Our target is a Crp/Fnr family transcriptional regulator from Rubinisphaera, possibly just one domain of it: MYECETNVANCPIFRDMSEQEREAVFQLCEIREFRRGVSVLIEGNDHPHGVWTIRSGHCEVVHQSPEVGEKQVNFLHSGAIFGEISFFDPRPHSATVRVVEPAELLFFPTEALTELQESQPRAAQQFILNMGRIMAQKLRRIDARLLAEMVVTAGLPSSR

We start from this minibinder of 63 residues: MRRADPETVRRQSAAQERILERLLEVARTGDLGRFAAAFREARDAIQRRPGVSPEDFDRFYED

The site is largely helical. Its backbone is the target's stretch from Gln125 to Thr153, where hydrophobic residues such as Ile128, Met135, Leu139, Ile142 and Leu146 sit among charged ones such as Arg140 and Asp143. Alongside lie the target's Glu84, Ile85 and Phe88, and some neighboring strands and loops. The binder meets this surface with three helices.

Every structure and every effect on binding here is computed, and none is measured. We compare each mutant with the baseline, meaning the best design so far.

Let's begin with F57L/D63A. Phe57, in the binder's third helix, rests on the target's Leu139 and Ile142, while the terminal Asp63 has no steady partner. The pair probably makes little difference to binding. Leu57 keeps only Ile142, and Ala63 meets the target's Asn74. The binder's Tyr61 also loses its hydrogen bond to the target's Glu84, apparently at little cost. The baseline stands.

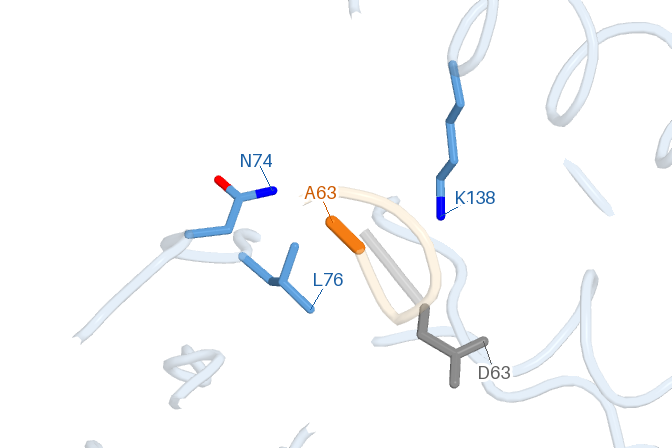
D63A near the target's Asn74, Leu76 and Lys138, with the old binder laid onto the new pose (old side chain gray, new orange, target blue). Dashes in these pictures mark polar contacts in a single prediction; only those that persist from model to model count as bonds in the text.

Now take V52K/Y61D/E62H. Val52, in a loop, touches the target's Leu146, and Glu62 grazes its Asn74. Tyr61, in the third helix, hydrogen-bonds to the target's Glu84 and lies against Ile85, Lys138, Leu139 and Ile142. This binder is predicted to stick far worse than the baseline. Lys52 still reaches Leu146 and His62 makes only glancing contacts, but Asp61 is left with just a backbone hydrogen bond to Lys138. Replacing a well-packed ring with a small charged group is the likeliest cause.

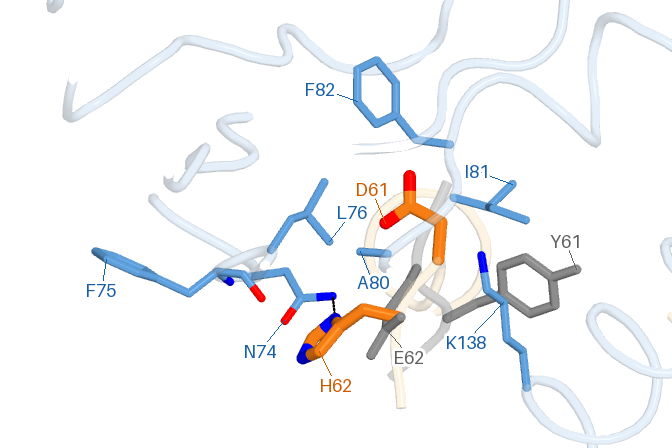
Y61D and E62H near the target's Asn74, Ile81 and Lys138, with the old binder laid onto the new pose.

In F35W/E62K, Glu62 changes along with Phe35, which sits in the second helix against the target's Phe88, Ile128, Gly132 and Met135. This one is worth a look, because predicted binding falls sharply. Trp35 loses Ile128, and neighboring binder residues shed hydrophobic contacts too, although Lys62 gains a hydrogen bond to the target's His63. The larger ring may disturb the fit.

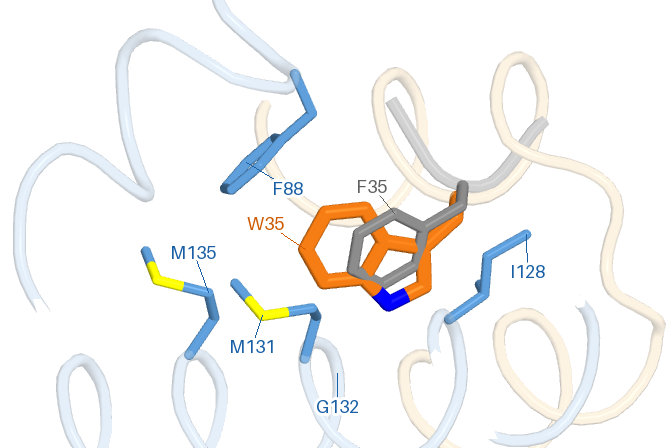
F35W among the target's Phe88, Ile128, Gly132 and Met135.

L23M/R40P/F60R touches all three helices. Leu23 contacts the target's Ala136, Arg40 forms a salt bridge with its Asp89, and Phe60 covers its Ile142, Arg145, Leu146 and Glu149. For this variant, binding probably deteriorates badly. No reliable bound arrangement emerges, so we have no new contacts to read. Proline may disrupt the second helix, and Arg60 would bring positive charge near Arg145.

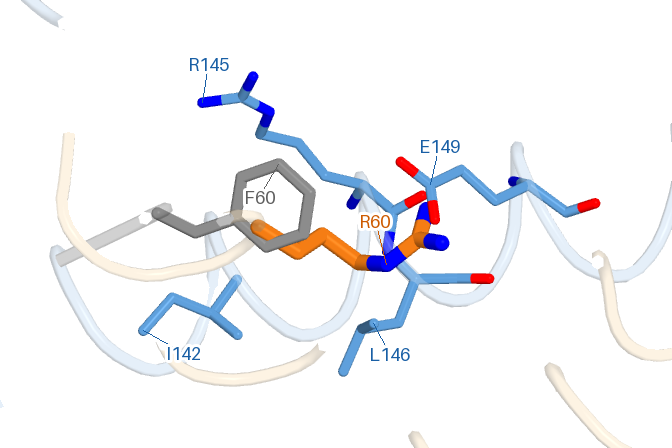
F60R, laid onto the earlier pose, beside the target's Ile142, Arg145, Leu146 and Glu149.

With F35W/R43G/Y61V we revisit the packed rings of Phe35 and Tyr61, and change Arg43, which pairs with the target's Asp89 near its Arg91. As a result, a great deal of predicted affinity is lost. Again the binder cannot be placed with confidence. Valine is probably too small to replace tyrosine, glycine tends to loosen a helix, and tryptophan may fit poorly, but we cannot separate these effects.

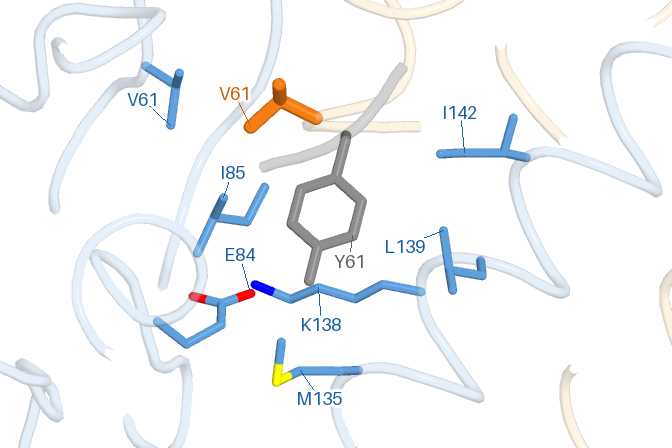
Y61V, laid onto the earlier pose, near the target's Glu84, Ile85, Lys138, Leu139 and Ile142.

Consider L32F/F35L/R59Y. Leu32, early in the second helix, touches the target's Phe88 and Leu113, next to where Phe35 packs, and Arg59 only brushes the target's Glu149. These swaps greatly weaken modelled binding, and the binder shifts on the target. Phe32 adds the target's Phe87 and Tyr59 finds a patch around its Phe82 and Ala95, while Leu35 lets go of Ile128 and Gly132. The new contacts seem not to compensate for the disturbed fit.

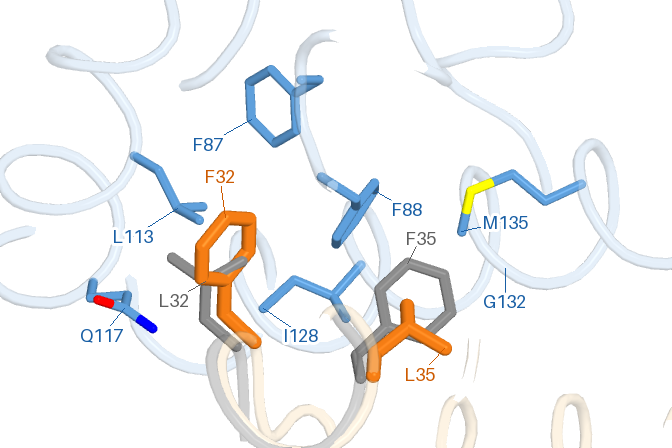
F35L and L32F around the target's Phe87, Phe88, Leu113, Ile128 and Met135.

Next is L24A/A36K. Leu24, in the first helix, lies across the target's Gly132, Arg133 and Ala136, and Ala36, in the second, touches its Phe88. The pair probably impairs binding. Lys36 still meets Phe88, but Ala24 holds on to nothing steadily. A methyl group seems too short to reach a helix face lined with such small residues.

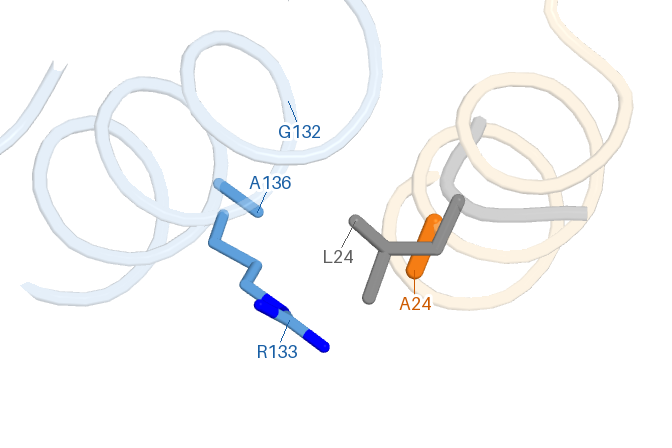
L24A opposite the target's Gly132, Arg133 and Ala136.

E17H/R28L/F57L combines the earlier Phe57 swap with two in the first helix. Glu17 forms a salt bridge with the target's Arg140, and Arg28 touches its Leu129 and makes a backbone hydrogen bond with Gln125. This binder is expected to stick much less well than the baseline. Leu28 preserves both interactions, but neither His17 nor Leu57 has a steady partner. Since F57L was tolerated before, the lost salt bridge is a reasonable suspect.

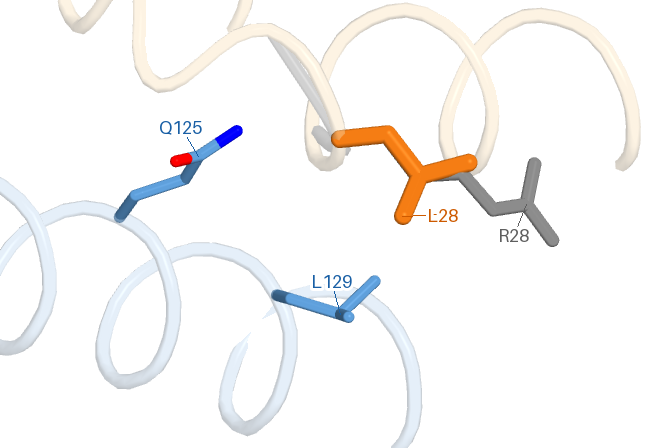
R28L beside the target's Gln125 and Leu129.

Now R49K/E55Q. Arg49, in the loop after the second helix, pairs with the target's Asp143, while Glu55 has no lasting contact. This is worth a look, because predicted binding hardly moves. Lys49 keeps the salt bridge and Gln55 stays off the target, so either positive side chain appears to serve. We keep the baseline.

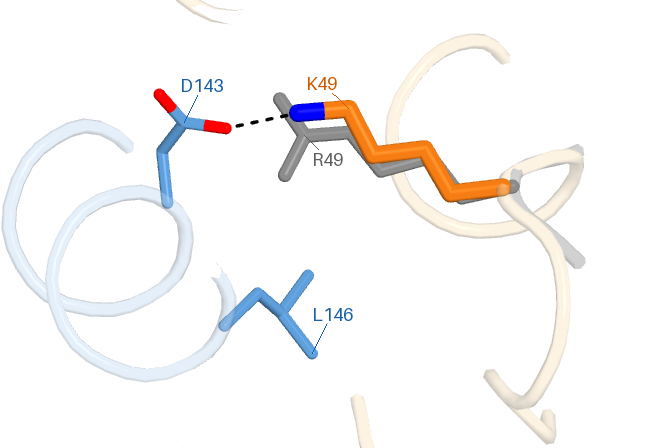
R49K near the target's Asp143 and Leu146.

In G30S/A36K, Ala36 on the target's Phe88 changes again, together with Gly30, a loop residue that skims the target's Gln117, Gln125 and Ile128. Binding probably persists about unchanged. Ser30 gains a backbone hydrogen bond with Gln117, and Lys36 stays on Phe88. We carry neither forward, but lysine's apparent harmlessness here points to L24A as the costly half of that earlier pair.

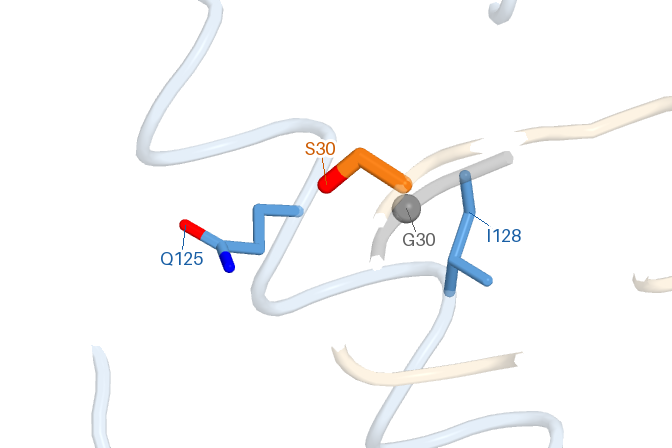
G30S near the target's Gln125 and Ile128.

R49Y/F60L changes Arg49, with its salt bridge to the target's Asp143, and Phe60, which spans the target's Ile142 to Glu149. As a result, predicted affinity is gained, and this becomes our baseline. Tyr49 hydrogen-bonds to Asp143 and also lies against the target's Leu146, Leu147 and Met150. Leu60 keeps Ile142 and makes a backbone hydrogen bond with Arg145. Tyrosine plausibly suits this spot by serving both an acid and its greasy surroundings, though the credit belongs to the pair.

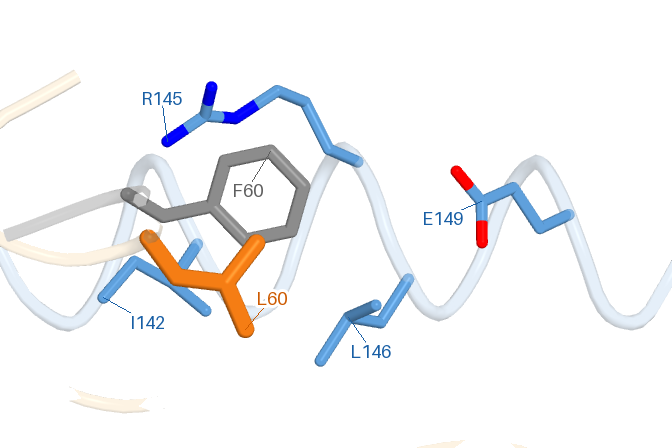
F60L beside the target's Ile142, Arg145, Leu146 and Glu149.

From there we try M1V/Y49L/E62F. Met1 touches the target's Ala154, Tyr49 makes the contacts we just saw, and Glu62 has a backbone hydrogen bond with the target's Asn74. These swaps weaken computed binding. Phe62 keeps that bond and adds the target's Val61 and Ala95, but Val1 disengages and Leu49 retains only Leu146. That fits the idea that tyrosine's reach and hydroxyl are useful.

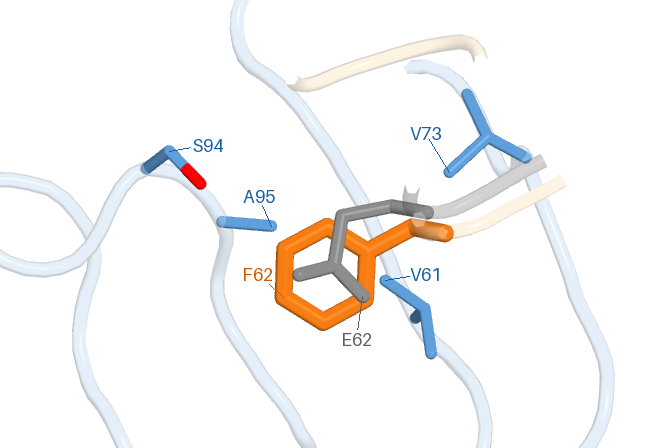
E62F among the target's Val61, Val73, Ser94 and Ala95.

Then comes R40K/R59L/Y61L. Arg40 pairs with the target's Asp89, Arg59 grazes its His63, and Tyr61 sits between its Glu84 and Ile142. The combination probably impairs binding severely. Lys40 touches Asp89 without a salt bridge, and Leu59 rests on His63. Leu61 keeps the target's Ile85 and Ile142 but leaves Glu84 and Leu139. As with aspartate and valine, we may be seeing the cost of removing this ring.

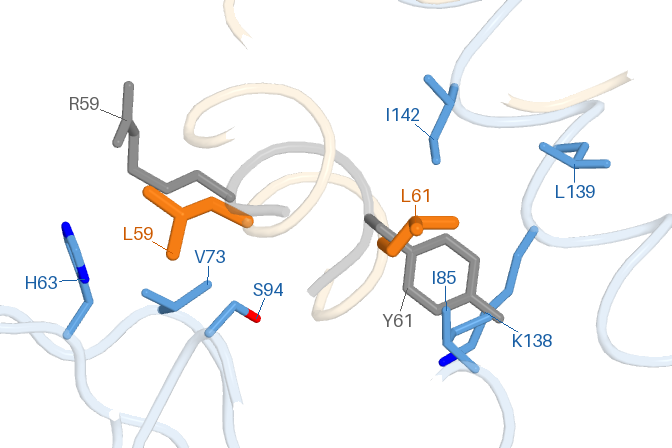
Y61L and R59L with the target's His63, Ile85, Lys138, Leu139 and Ile142.

I46F/L60F changes Ile46, in the second helix, and returns Leu60 to phenylalanine. Both currently touch the target's Ile142. This binder is predicted to stick worse than the baseline. Yet Phe46 spreads onto the target's Leu139, Asp143 and Leu146, and Phe60 also reaches Leu146. These contacts don't explain the drop, although the rings may crowd each other, and the binder's Ala4 and Gln12 do lose the target's Met150.

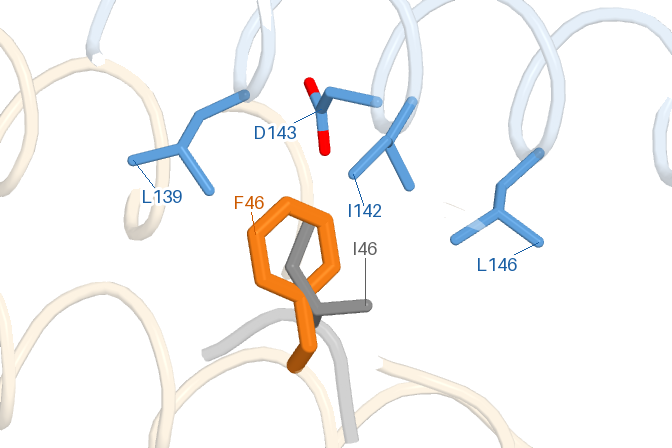
I46F against the target's Leu139, Ile142, Asp143 and Leu146.

Take A4V/L32A. Ala4, in the opening loop, touches the target's Met150 and shares a backbone hydrogen bond with it, while Leu32 contacts the target's Phe88, Leu113 and Ile128. This is worth a look, because modelled binding stays about the same. Val4 now only skims Met150, and Ala32 keeps just Phe88, so these contacts seem dispensable. The baseline remains.

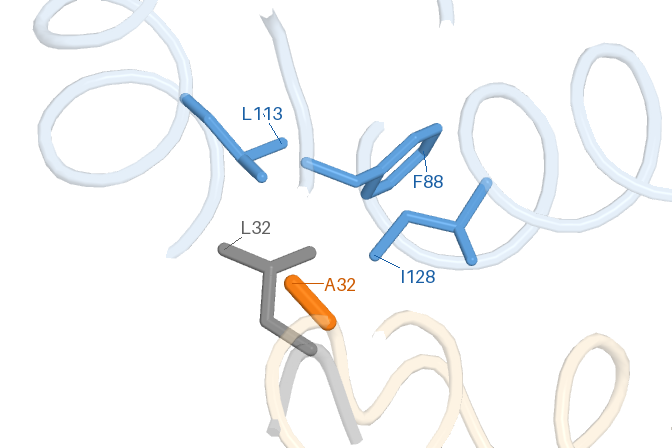
L32A near the target's Phe88, Leu113 and Ile128.

A4G/F57Y changes that same Ala4, plus Phe57, which here rests on the target's Leu139. Binding probably deteriorates steeply. Gly4 leaves Met150, as do the binder's Gln12 and Pro50, while Tyr57 touches both Leu139 and Ile142. The contacts offer no clear explanation. Glycine may loosen the opening loop, or the added hydroxyl may be unwelcome among hydrophobic side chains.

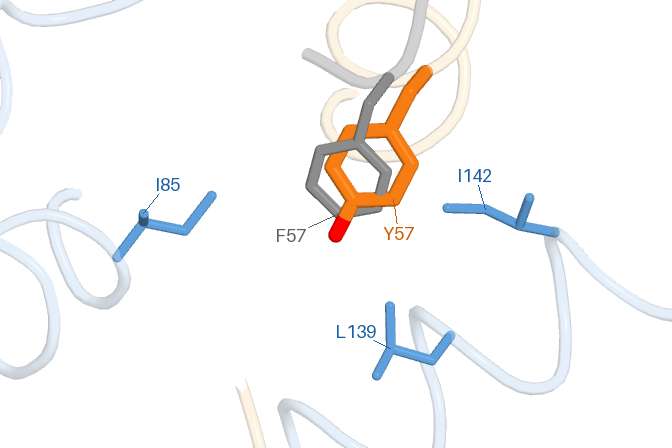
F57Y near the target's Ile85, Leu139 and Ile142.

Now Q16L/F35M/D63S. Gln16, in the first helix, lies against the target's Asp143, and Phe35 here touches its Phe88, Gly132 and Met135. Asp63 has a salt bridge with the target's Arg145 and a backbone hydrogen bond with its Asn74. With these swaps, predicted affinity is gained, and we have a new baseline. Leu16 stays on Asp143, and Met35 settles on Phe88 and Ile128. Ser63 gives up the salt bridge but has backbone hydrogen bonds with Asn74 and the target's Arg141. Flexible methionine may adapt where tryptophan and leucine do not, though no swap is tested alone.

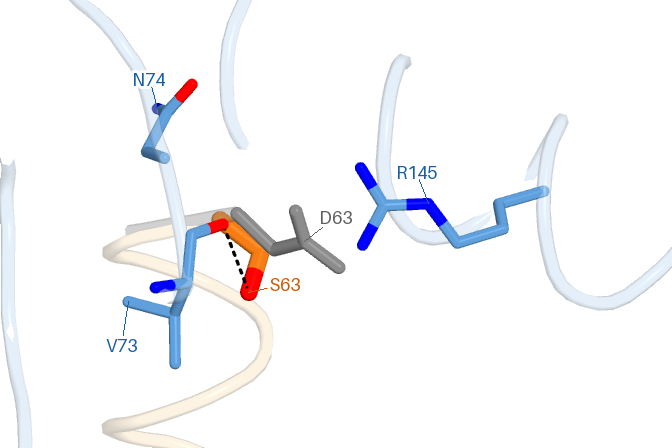
D63S near the target's Val73, Asn74 and Arg145.

That mutant is our best overall. It carries Q16L/F35M/R49Y/F60L/D63S, has a confidently modelled interface, and is predicted to bind far better than the starting design.

Here is its sequence: MRRADPETVRRQSAALERILERLLEVARTGDLGRMAAAFREARDAIQRYPGVSPEDFDRLYES

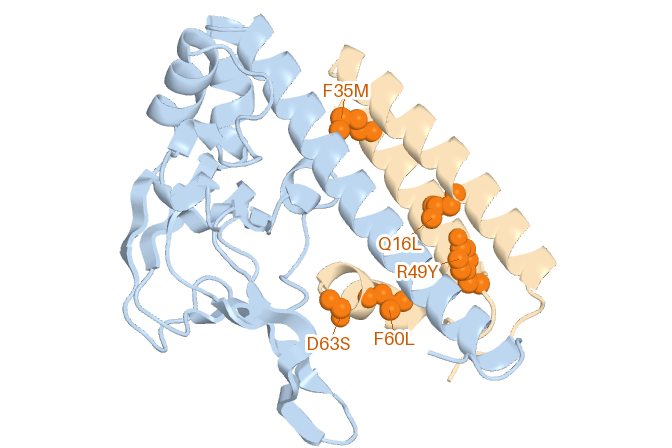
The whole final complex, with the target pale blue, the binder pale orange and side chains that differ from the start as orange spheres.

So what does this target want? Remembering that the swaps always come in groups, the predictions favor hydrophobic cover along its long helix, with polar partners at the edges. On the binder, they favor Tyr61 packed among the target's Glu84, Ile85, Leu139 and Ile142, and Tyr49 spanning the target's Asp143 and Leu146, accompanied by leucine at 60. They favor a leucine-sized side chain at 24, an acid at 17 facing the target's Arg140, and methionine or phenylalanine at 35 against its Phe88, with methionine appearing alongside Leu16 and Ser63 in the best design. Binder positions 30, 32, 36 and 55 look more forgiving.

The predictions argue against removing the ring at 61, shrinking 24, placing tryptophan or leucine at 35, and putting proline or glycine into the second helix. They also caution against adding bulk at 46 or a hydroxyl at 57 simply to touch more of the target.